The target was a peptide ABC transporter substrate-binding protein from Gammaproteobacteria, and the sequence used may represent a single domain of it. The binding site lay mainly on helices in the C-terminal half of the chain, where hydrophobic side chains sit among basic and polar ones.

Target sequence: MISESDWKKFKKIREKALDKFCSLALEDIQEALNKKDADAHSRYLYVYKIVENNDKRLSLIFDDYRRSKARIQLALMVSSDLVDEQDLNVLSDDLQEFIAKNG

The binder was a nanobody (VHH) of 118 residues. Numbering is sequential along each chain and does not follow an antibody scheme.

Starting nanobody sequence: QVQLVESGGGLVQAGGSLRLSCAASRSDVRVLVMGWYRQAPGKQRELVADIFKSGDTEYADSVKGRFTIARDNAKNTAYLQMNSLKPEDTAVYYCNAIIRLGGFEQLWGQGTQVTVSS

Structure prediction before any mutation:
């Protein structure tokens, strides 16, 4: 179980990571909407697929928000390039080592 | 295309032992974490134990000291040694893994019944 100090910092990291994830997903949707190389029905279904695939990833990384899952979720966020290095540097040495090995 | 192949499980008397195995069907995928969850009838699925590629482990409080998880990274295989089994350990045990194959994916095994009789 991570420390209370690390847990408080994780909460803030998670909020930023979720916002970054969603911003990137919205960019993908905008790019798909800008393409006009197919009929409207096909373009509509493609956007739906983008949202569906991103929602599956979002659920894996962010759902079930609790302290016991924080190490796994942080490793996934770091592996997905969703976390600024400066935010990691304020975590405990133990958690930073764990992330360096598993992130 | 990647499957988790489970083995072990069964019926055992209280105080006995069982060993579960779980292997990813491909050894060429990166497996970040492997482990087991369990679900008894009428209860929520709970983490039992997991092990990261680094060897770091997590255990539920109810199994600490009795269960040991280990991993062979070359074979993408995890093992759960369950000792001093109690009737409350009775559940379906599901192997779980998070792999990287392009993006991240979560895989579940079909589940293995473990029954501990008094």
């Amino acid at each position: 179980m991570i420390s209370e100090s690390d847990w408080k910092k994780f909460k803030k990291i998670r909020e930023k990571a979720l916002d970054k994830f969603c911003s990137l997903a919205l960019e993908d949707i905008q790019e798909a909407l800008n393409k006009k190389d197919a009929d409207a029905h096909s373009r509509y279904l493609y956007v739906y697929k983008i949202v569906e695939n991103n929602d599956k990833r979002l659920s894996l990384i962010f759902d079930d928000y609790r302290r016991s899952k924080a190490r796994i979720q942080l490793a996934l966020m770091v592996s997905s390039d969703l976390v600024d290095e400066q935010d990691l540097n304020v975590l405990s040495d133990d958690l930073q080592e764990f992330i360096a090995k598993n992130g | 295309q990647v499957q988790l192949v489970e083995s072990g499980g069964g019926l055992v008397q209280a105080g006995g032992s069982l060993r579960l195995s779980c292997a990813a069907s491909r050894s060429d995928v990166r497996v970040l974490v492997m482990g087991w969850y369990r679900q008894a009838p009428g209860k929520q699925r709970e983490l039992v134990a997991d092990i990261f590629k680094s060897g770091d482990t997590e255990y539920a409080d109810s199994v600490k000291g009795r269960f040991t998880i280990a991993r062979d990274n070359a074979k993408n295989t995890a093992y759960l040694q369950m000792n001093s089994l109690k009737p409350e350990d009775t559940a379906v045990y599901y192997c779980n893994a998070i792999i990287r194959l392009g993006g991240f994916e979560q895989l579940w095994g079909q589940g293995t019944q473990v029954t501990v009789s008094s």

All structures and outcomes were computed rather than measured, with the effect of each swap inferred from how a structure prediction model rated the interface. Each mutant was made from the current lead, the best design up to that point, and compared with it.

In the starting model, the nanobody's CDR2 covered the end of the target chain. Its F52 rested on target I72, F98 and N102, while K53 and S54 also met target N102. Binder D56 and E58 formed salt bridges with target K101 and R71, respectively. Binder L32 in CDR1 and I98, F104 and Q106 in CDR3 shared a patch around target L60 and L76, and binder R100 hydrogen-bonded to the backbone of target S79.

The G103->F mutant was a better predicted binder than the starting design. Glycine at this CDR3 position had made no lasting contact, whereas the phenylalanine lay against target R57. An aromatic ring can cover an arginine's aliphatic stem or face its charged group, so the gain plausibly came from filling an unused part of the site. This mutant became the current lead.

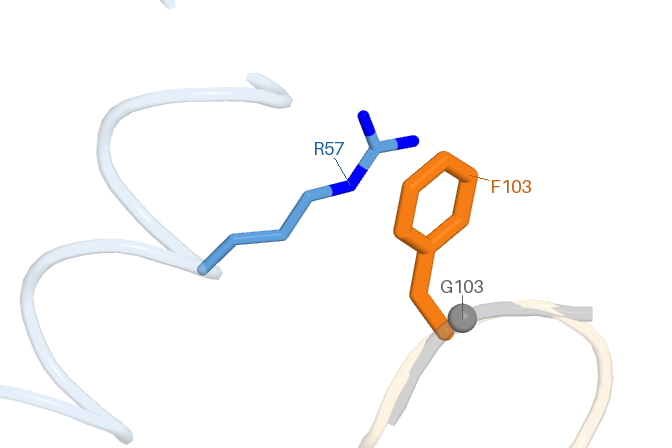
The G103->F swap beside target R57, with the old side chain in gray, the new one in orange and target residues in blue. In every panel, a dashed line is a polar contact in that particular model; a bond that most other predictions lack is treated as absent in the text.

Combining S54->T in CDR2 with R100->D in CDR3 gave a poorer predicted binder. Binder S54 had touched target K101 and hydrogen-bonded to N102 through both backbone and side chain. Threonine still packed and bonded with N102 but gave up the backbone bond and the K101 contact. The short aspartate did not replace the arginine's bond to the backbone of target S79, and binder L32 and K53 also lost packing. Either swap could have been responsible.

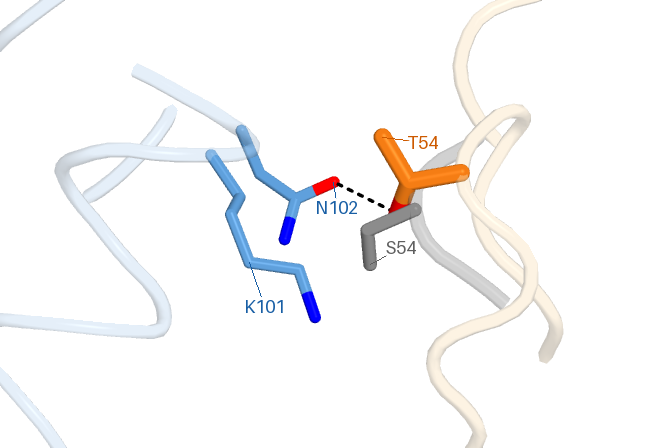
Binder swap S54->T with target K101 and N102.

With S54->R alone, the nanobody was a much poorer predicted binder. The model could not place it reliably, so there were no new contacts to interpret. Serine had fitted closely against target K101 and N102, and a long, positive side chain may have been both too bulky and unwelcome beside the lysine.

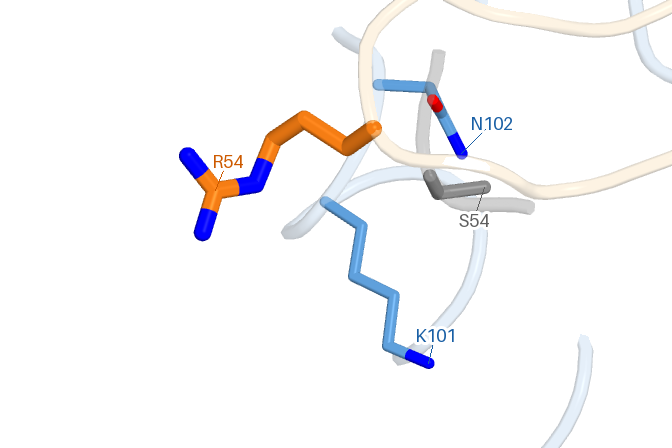
Target K101 and N102 around the S54->R swap.

The pair D50->I and F104->E also made a much poorer predicted binder. In CDR2, D50 had only grazed target I72, and isoleucine found no steady partner. In CDR3, glutamate hydrogen-bonded to target S79 and S80 but lacked the phenylalanine's packing against L76 and S79. Binder L32 lost its hold on target L76 and N102 as well. Polar bonds may have been a poor exchange for covering the leucine, although the swap at position 50 could also have contributed.

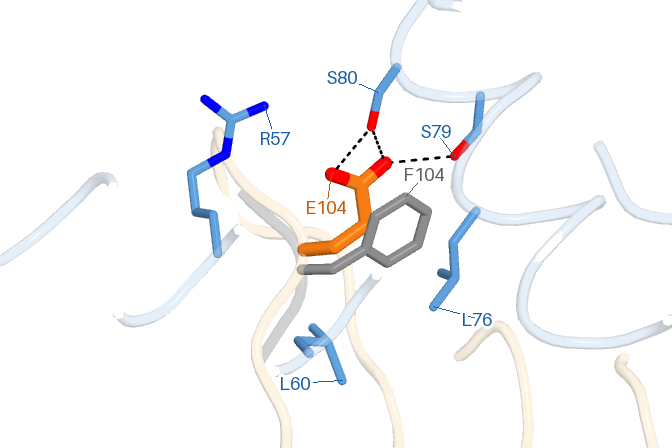
The F104->E swap with target R57, L60, L76, S79 and S80.

Swapping F52->N together with Q106->Y produced a much poorer predicted binder, for which no dependable pose emerged. Asparagine removed the CDR2 ring that had spanned target I72, F98 and N102, while tyrosine added bulk where CDR3 had met target L60. Both were plausible sources of the loss.

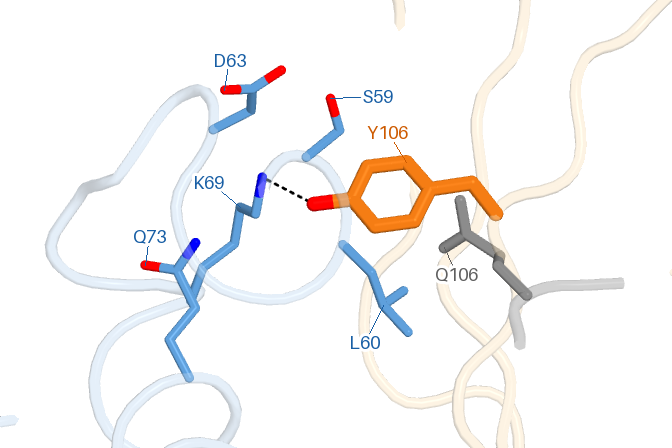
Binder swap Q106->Y, drawn with target S59, L60, D63, K69 and Q73.

The mutant carrying R100->Y and F104->Y was about as good a predicted binder as the current lead. Tyrosine at position 100 dropped the bond to the backbone of target S79 and made no stable contact. Tyrosine at 104 kept the ring on target L76 and S79 and added a hydrogen bond to S79, and binder T57 gained a backbone hydrogen bond with target R71. Gains and losses may have cancelled, or each may have been small. The lead was unchanged.

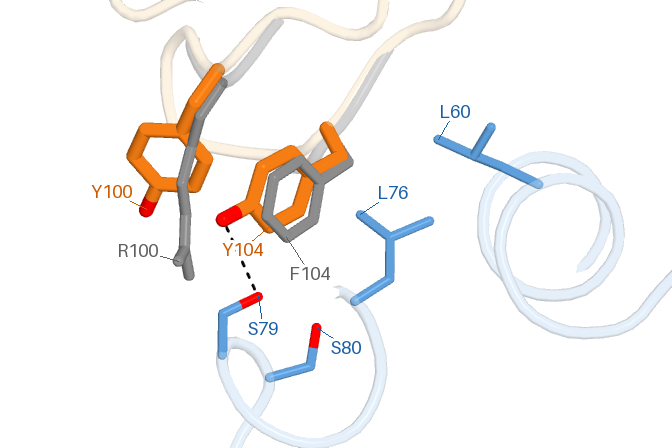
The F104->Y and R100->Y swaps with target L60, L76, S79 and S80.

K53->N in CDR2 with E105->A in CDR3 yielded a much poorer predicted binder. Binder K53 had leaned on target N102, and E105 had only brushed target L60. The mutant's placement was too uncertain to read, and those modest contacts did not explain so large a drop.

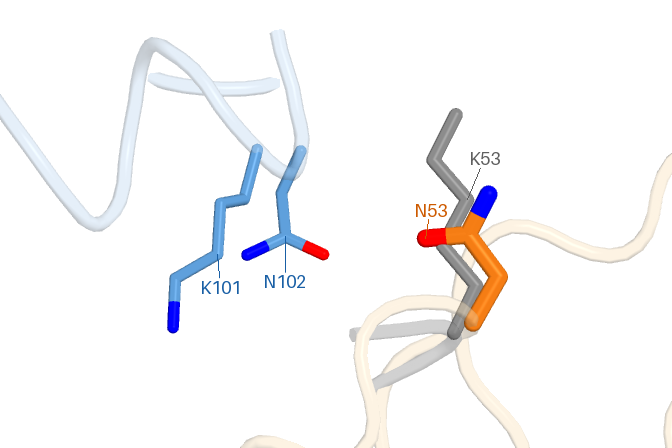
Binder swap K53->N near target K101 and N102.

A much poorer predicted binder resulted from the single swap D56->I. The CDR2 aspartate had rested on target F98 and formed a salt bridge with K101. Isoleucine could in principle pack against a ring, but it cannot pair with a lysine, and the model found no convincing complex. This suggested a need for the charge, or for the aspartate's compact shape in the loop.

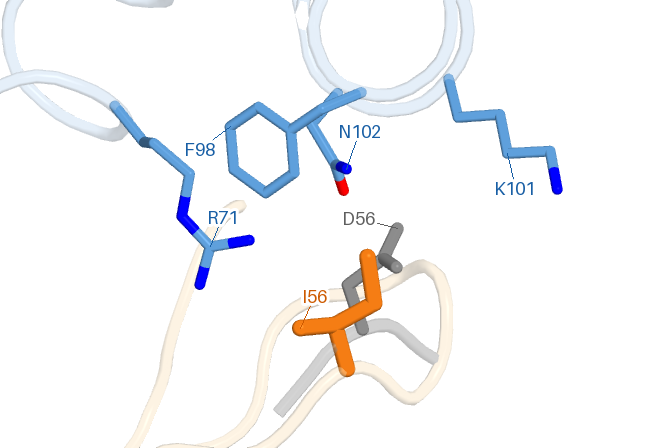
The D56->I swap among target R71, F98, K101 and N102.

Q106->I likewise left the nanobody a much poorer predicted binder. Isoleucine packed against target L60 as glutamine had, while binder F103 gained contact with target I61 and binder F104 with target L60. The contacts did not account for the loss, and added hydrophobic packing was evidently no guarantee of improvement.

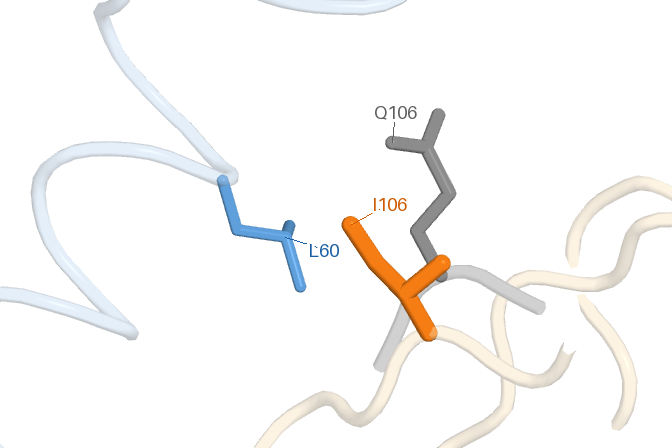
Binder swap Q106->I next to target L60.

In CDR1, L32->N gave a much poorer predicted binder. Leucine had reached both target L76 and N102, linking the patch under CDR3 with the one under CDR2. Asparagine, similar in size but polar, held neither. Binder K53 also lost its packing on target N102, and binder S54 its backbone bond to that residue, although binder T57 gained a backbone bond with target R71. The leucine therefore seemed to supply hydrophobic contact and to help seat CDR2.

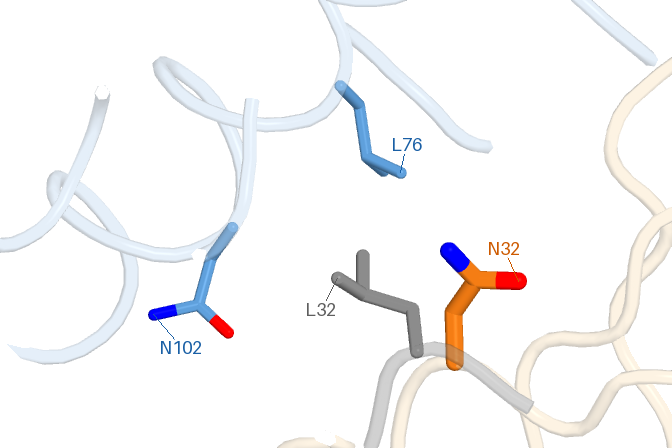
The L32->N swap with target L76 and N102.

The CDR3 double mutant R100->Y, Q106->Y was a much poorer predicted binder and had no reliable pose. The replaced residues had contacted the backbone of target S79 and the side of target L60, respectively. Because tyrosine at 100 had been tolerated alongside F104->Y, and tyrosine at 106 had now featured in another large loss, suspicion fell on position 106. That swap was not tested alone, however.

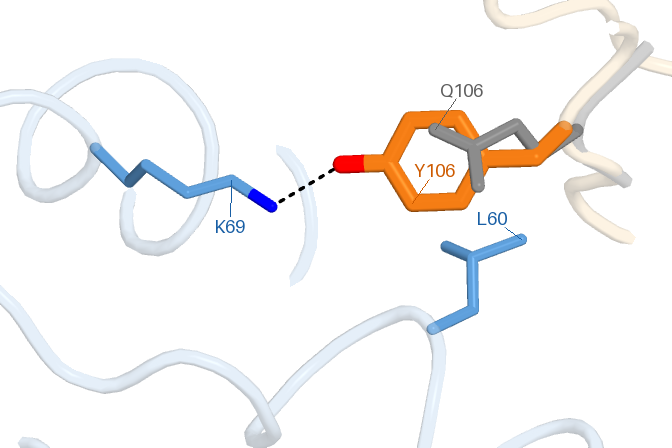
Binder swap Q106->Y with target L60 and K69.

K53->F made the nanobody a poorer predicted binder. The lysine had lain against target N102, which the phenylalanine scarcely reached. A long, flexible side chain may follow this polar edge of the site more easily than a rigid ring or the short asparagine tried earlier.

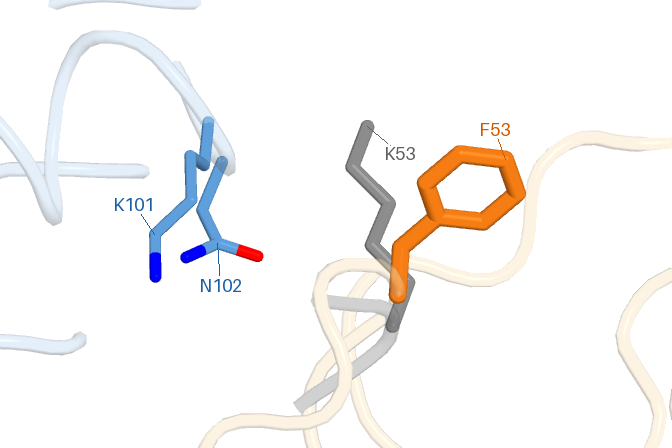
Target K101 and N102 beside the K53->F swap.

Pairing T57->S with F103->I also gave a poorer predicted binder. At binder position 57 in CDR2, serine and threonine alike made only marginal contact with target R71. At position 103, isoleucine still packed on target R57. The contacts thus offered little explanation, though a flat ring may suit the arginine better than a branched chain does, or the threonine may have helped shape CDR2.

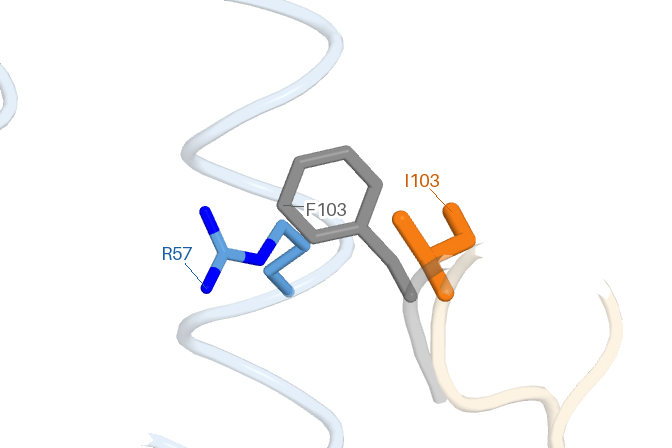
Binder swap F103->I against target R57.

The D56->N, F103->H mutant was a much poorer predicted binder, and its position on the target was unresolved. Asparagine kept roughly the aspartate's shape but removed the charge that had paired with target K101. Histidine offered target R57 a smaller, more polar ring. Taken with D56->I, the result was consistent with a need for negative charge at position 56, but the histidine's share was unknown.

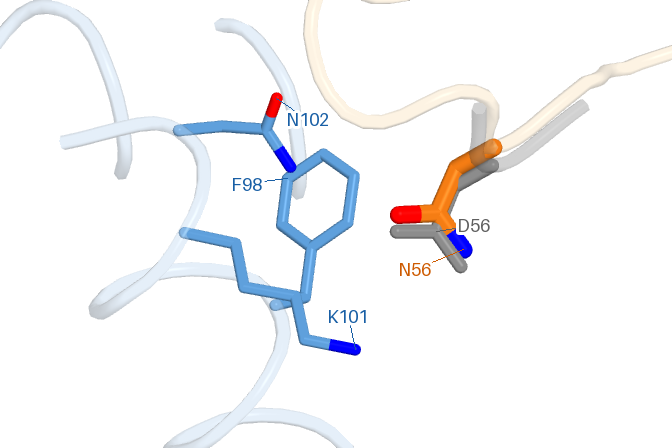
The D56->N swap with target F98, K101 and N102.

F52->V on its own produced a much poorer predicted binder. Valine still touched target I72, F98 and N102, but the surrounding CDR2 contacts shifted. Binder D56 traded its salt bridge with target K101 for one with R71, and binder K53 exchanged packing on target N102 for a backbone hydrogen bond. The large ring may have been needed to fill this space and keep its neighbours aligned.

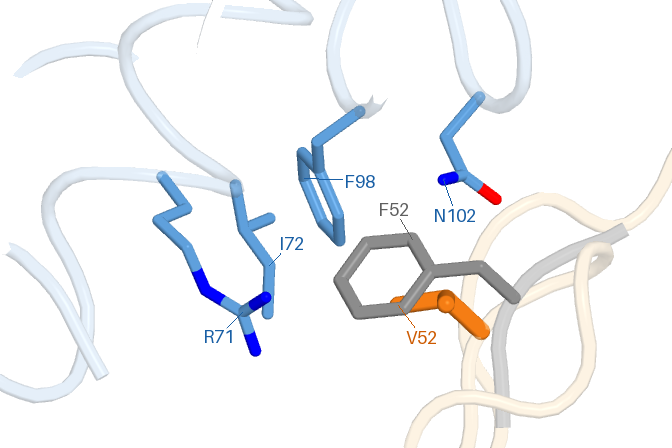
Binder swap F52->V amid target R71, I72, F98 and N102.

Together, R30->S and I98->Y gave a better predicted binder. Position 30 in CDR1 had no steady contact before or after. In the current lead, binder I98 had packed only on target L76, whereas tyrosine spanned L60, I72 and L76 and hydrogen-bonded to K69. Binder L32 gained target A75 and binder F103 gained target I61, while binder Q106 lost its packing on target L60. A ring with a polar tip suits a hydrophobic patch bordered by lysine, making the tyrosine the likelier contributor, though it was not isolated. Both swaps were carried into the new lead.

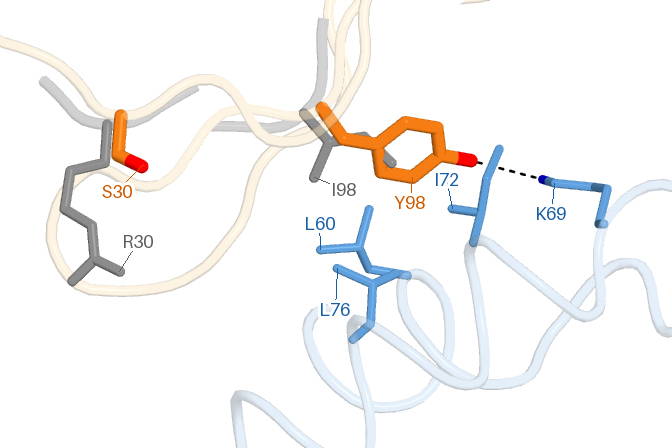
The I98->Y and R30->S swaps, shown with target L60, K69, I72 and L76.

On that background, F52->I was a much poorer predicted binder, with no trustworthy pose. Like valine, isoleucine is hydrophobic but branched and smaller than phenylalanine. Greasiness alone apparently could not substitute for a broad ring against target R71, I72, F98 and N102.

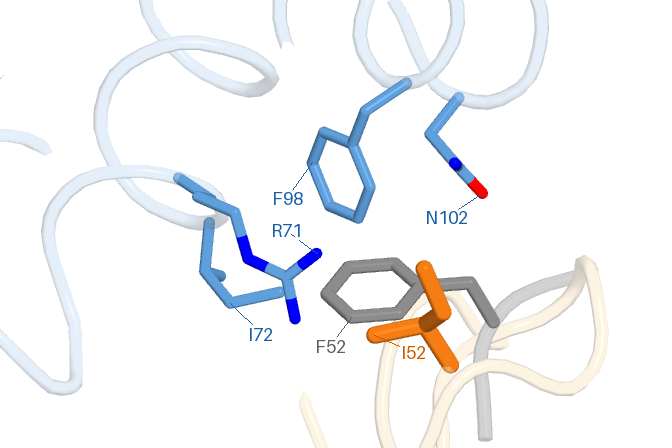
Binder swap F52->I with target R71, I72, F98 and N102.

The CDR3 swaps F104->W and Q106->E made a better predicted binder. Tryptophan preserved the packing on target L76 and S79 and added a hydrogen bond to S79. Binder Q106 had by now only skimmed target L60 and K69, and glutamate skimmed L60 without forming a salt bridge. Tyrosine at 104 had also bonded to S79 in a mutant with no net gain, so the larger ring or the added negative charge near a basic surface may have mattered. The two could not be separated, and both were kept in the current lead.

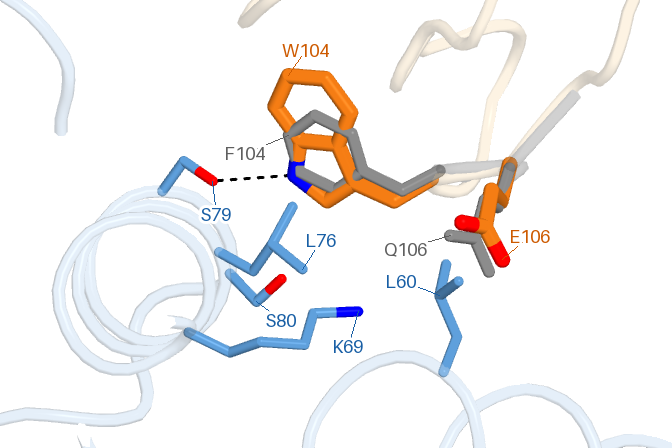
The F104->W and Q106->E swaps with target L60, K69, L76, S79 and S80.

Combining S54->G with the reversion Y98->I gave a poorer predicted binder. Glycine retained the backbone bond to target N102 but lost the side-chain bond and the contact with K101. Isoleucine reached only target L60, giving up I72, L76 and the bond to K69, and binder V33 lost contact with target I72. Both swaps thinned the interface, so neither could be blamed alone.

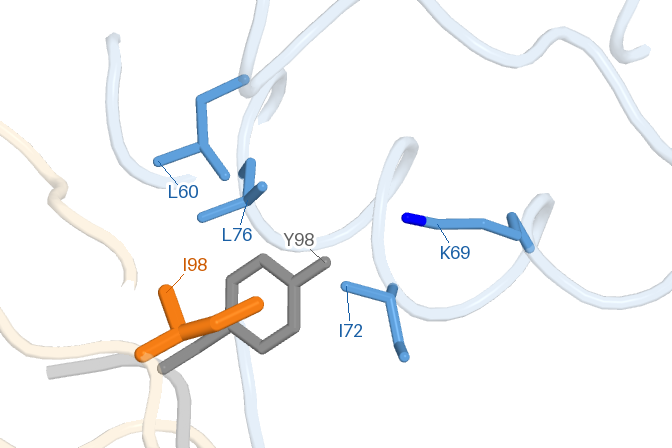
Binder swap Y98->I with target L60, K69, I72 and L76.

The best design overall carried R30->S, I98->Y, G103->F, F104->W and Q106->E. It was a far better predicted binder than the starting nanobody, and its interface was modelled with confidence.

Final nanobody sequence: QVQLVESGGGLVQAGGSLRLSCAASRSDVSVLVMGWYRQAPGKQRELVADIFKSGDTEYADSVKGRFTIARDNAKNTAYLQMNSLKPEDTAVYYCNAYIRLGFWEELWGQGTQVTVSS

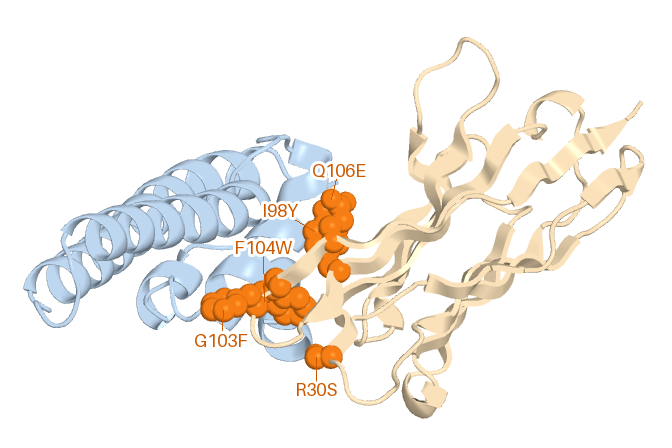
The whole final complex, with the target in pale blue, the binder in pale orange and side chains that differ from the start as orange spheres.

For this target, the predictions favored aromatic side chains in CDR3, ideally with a hydrogen-bond donor where the hydrophobic patch meets polar residues. Binder Y98 covered target L60, I72 and L76 and reached K69, W104 lay on target L76 and S79, and F103 met target R57. They also favored a hydrophobic L32 against target A75, L76 and N102, and the original CDR2: a full ring at 52 over target I72 and F98, a flexible lysine at 53 and a small serine at 54 beside target N102, and an aspartate at 56 facing target K101. The salt bridge between binder E58 and target R71 was retained but never tested. The models disfavored smaller side chains at binder position 52, a polar one at 32, a ring at 53, arginine at 54, loss of charge at 56 and isoleucine at 106. Less certainly, since they were tried only in pairs, glutamate at 104 and tyrosine at 106 also appeared best avoided.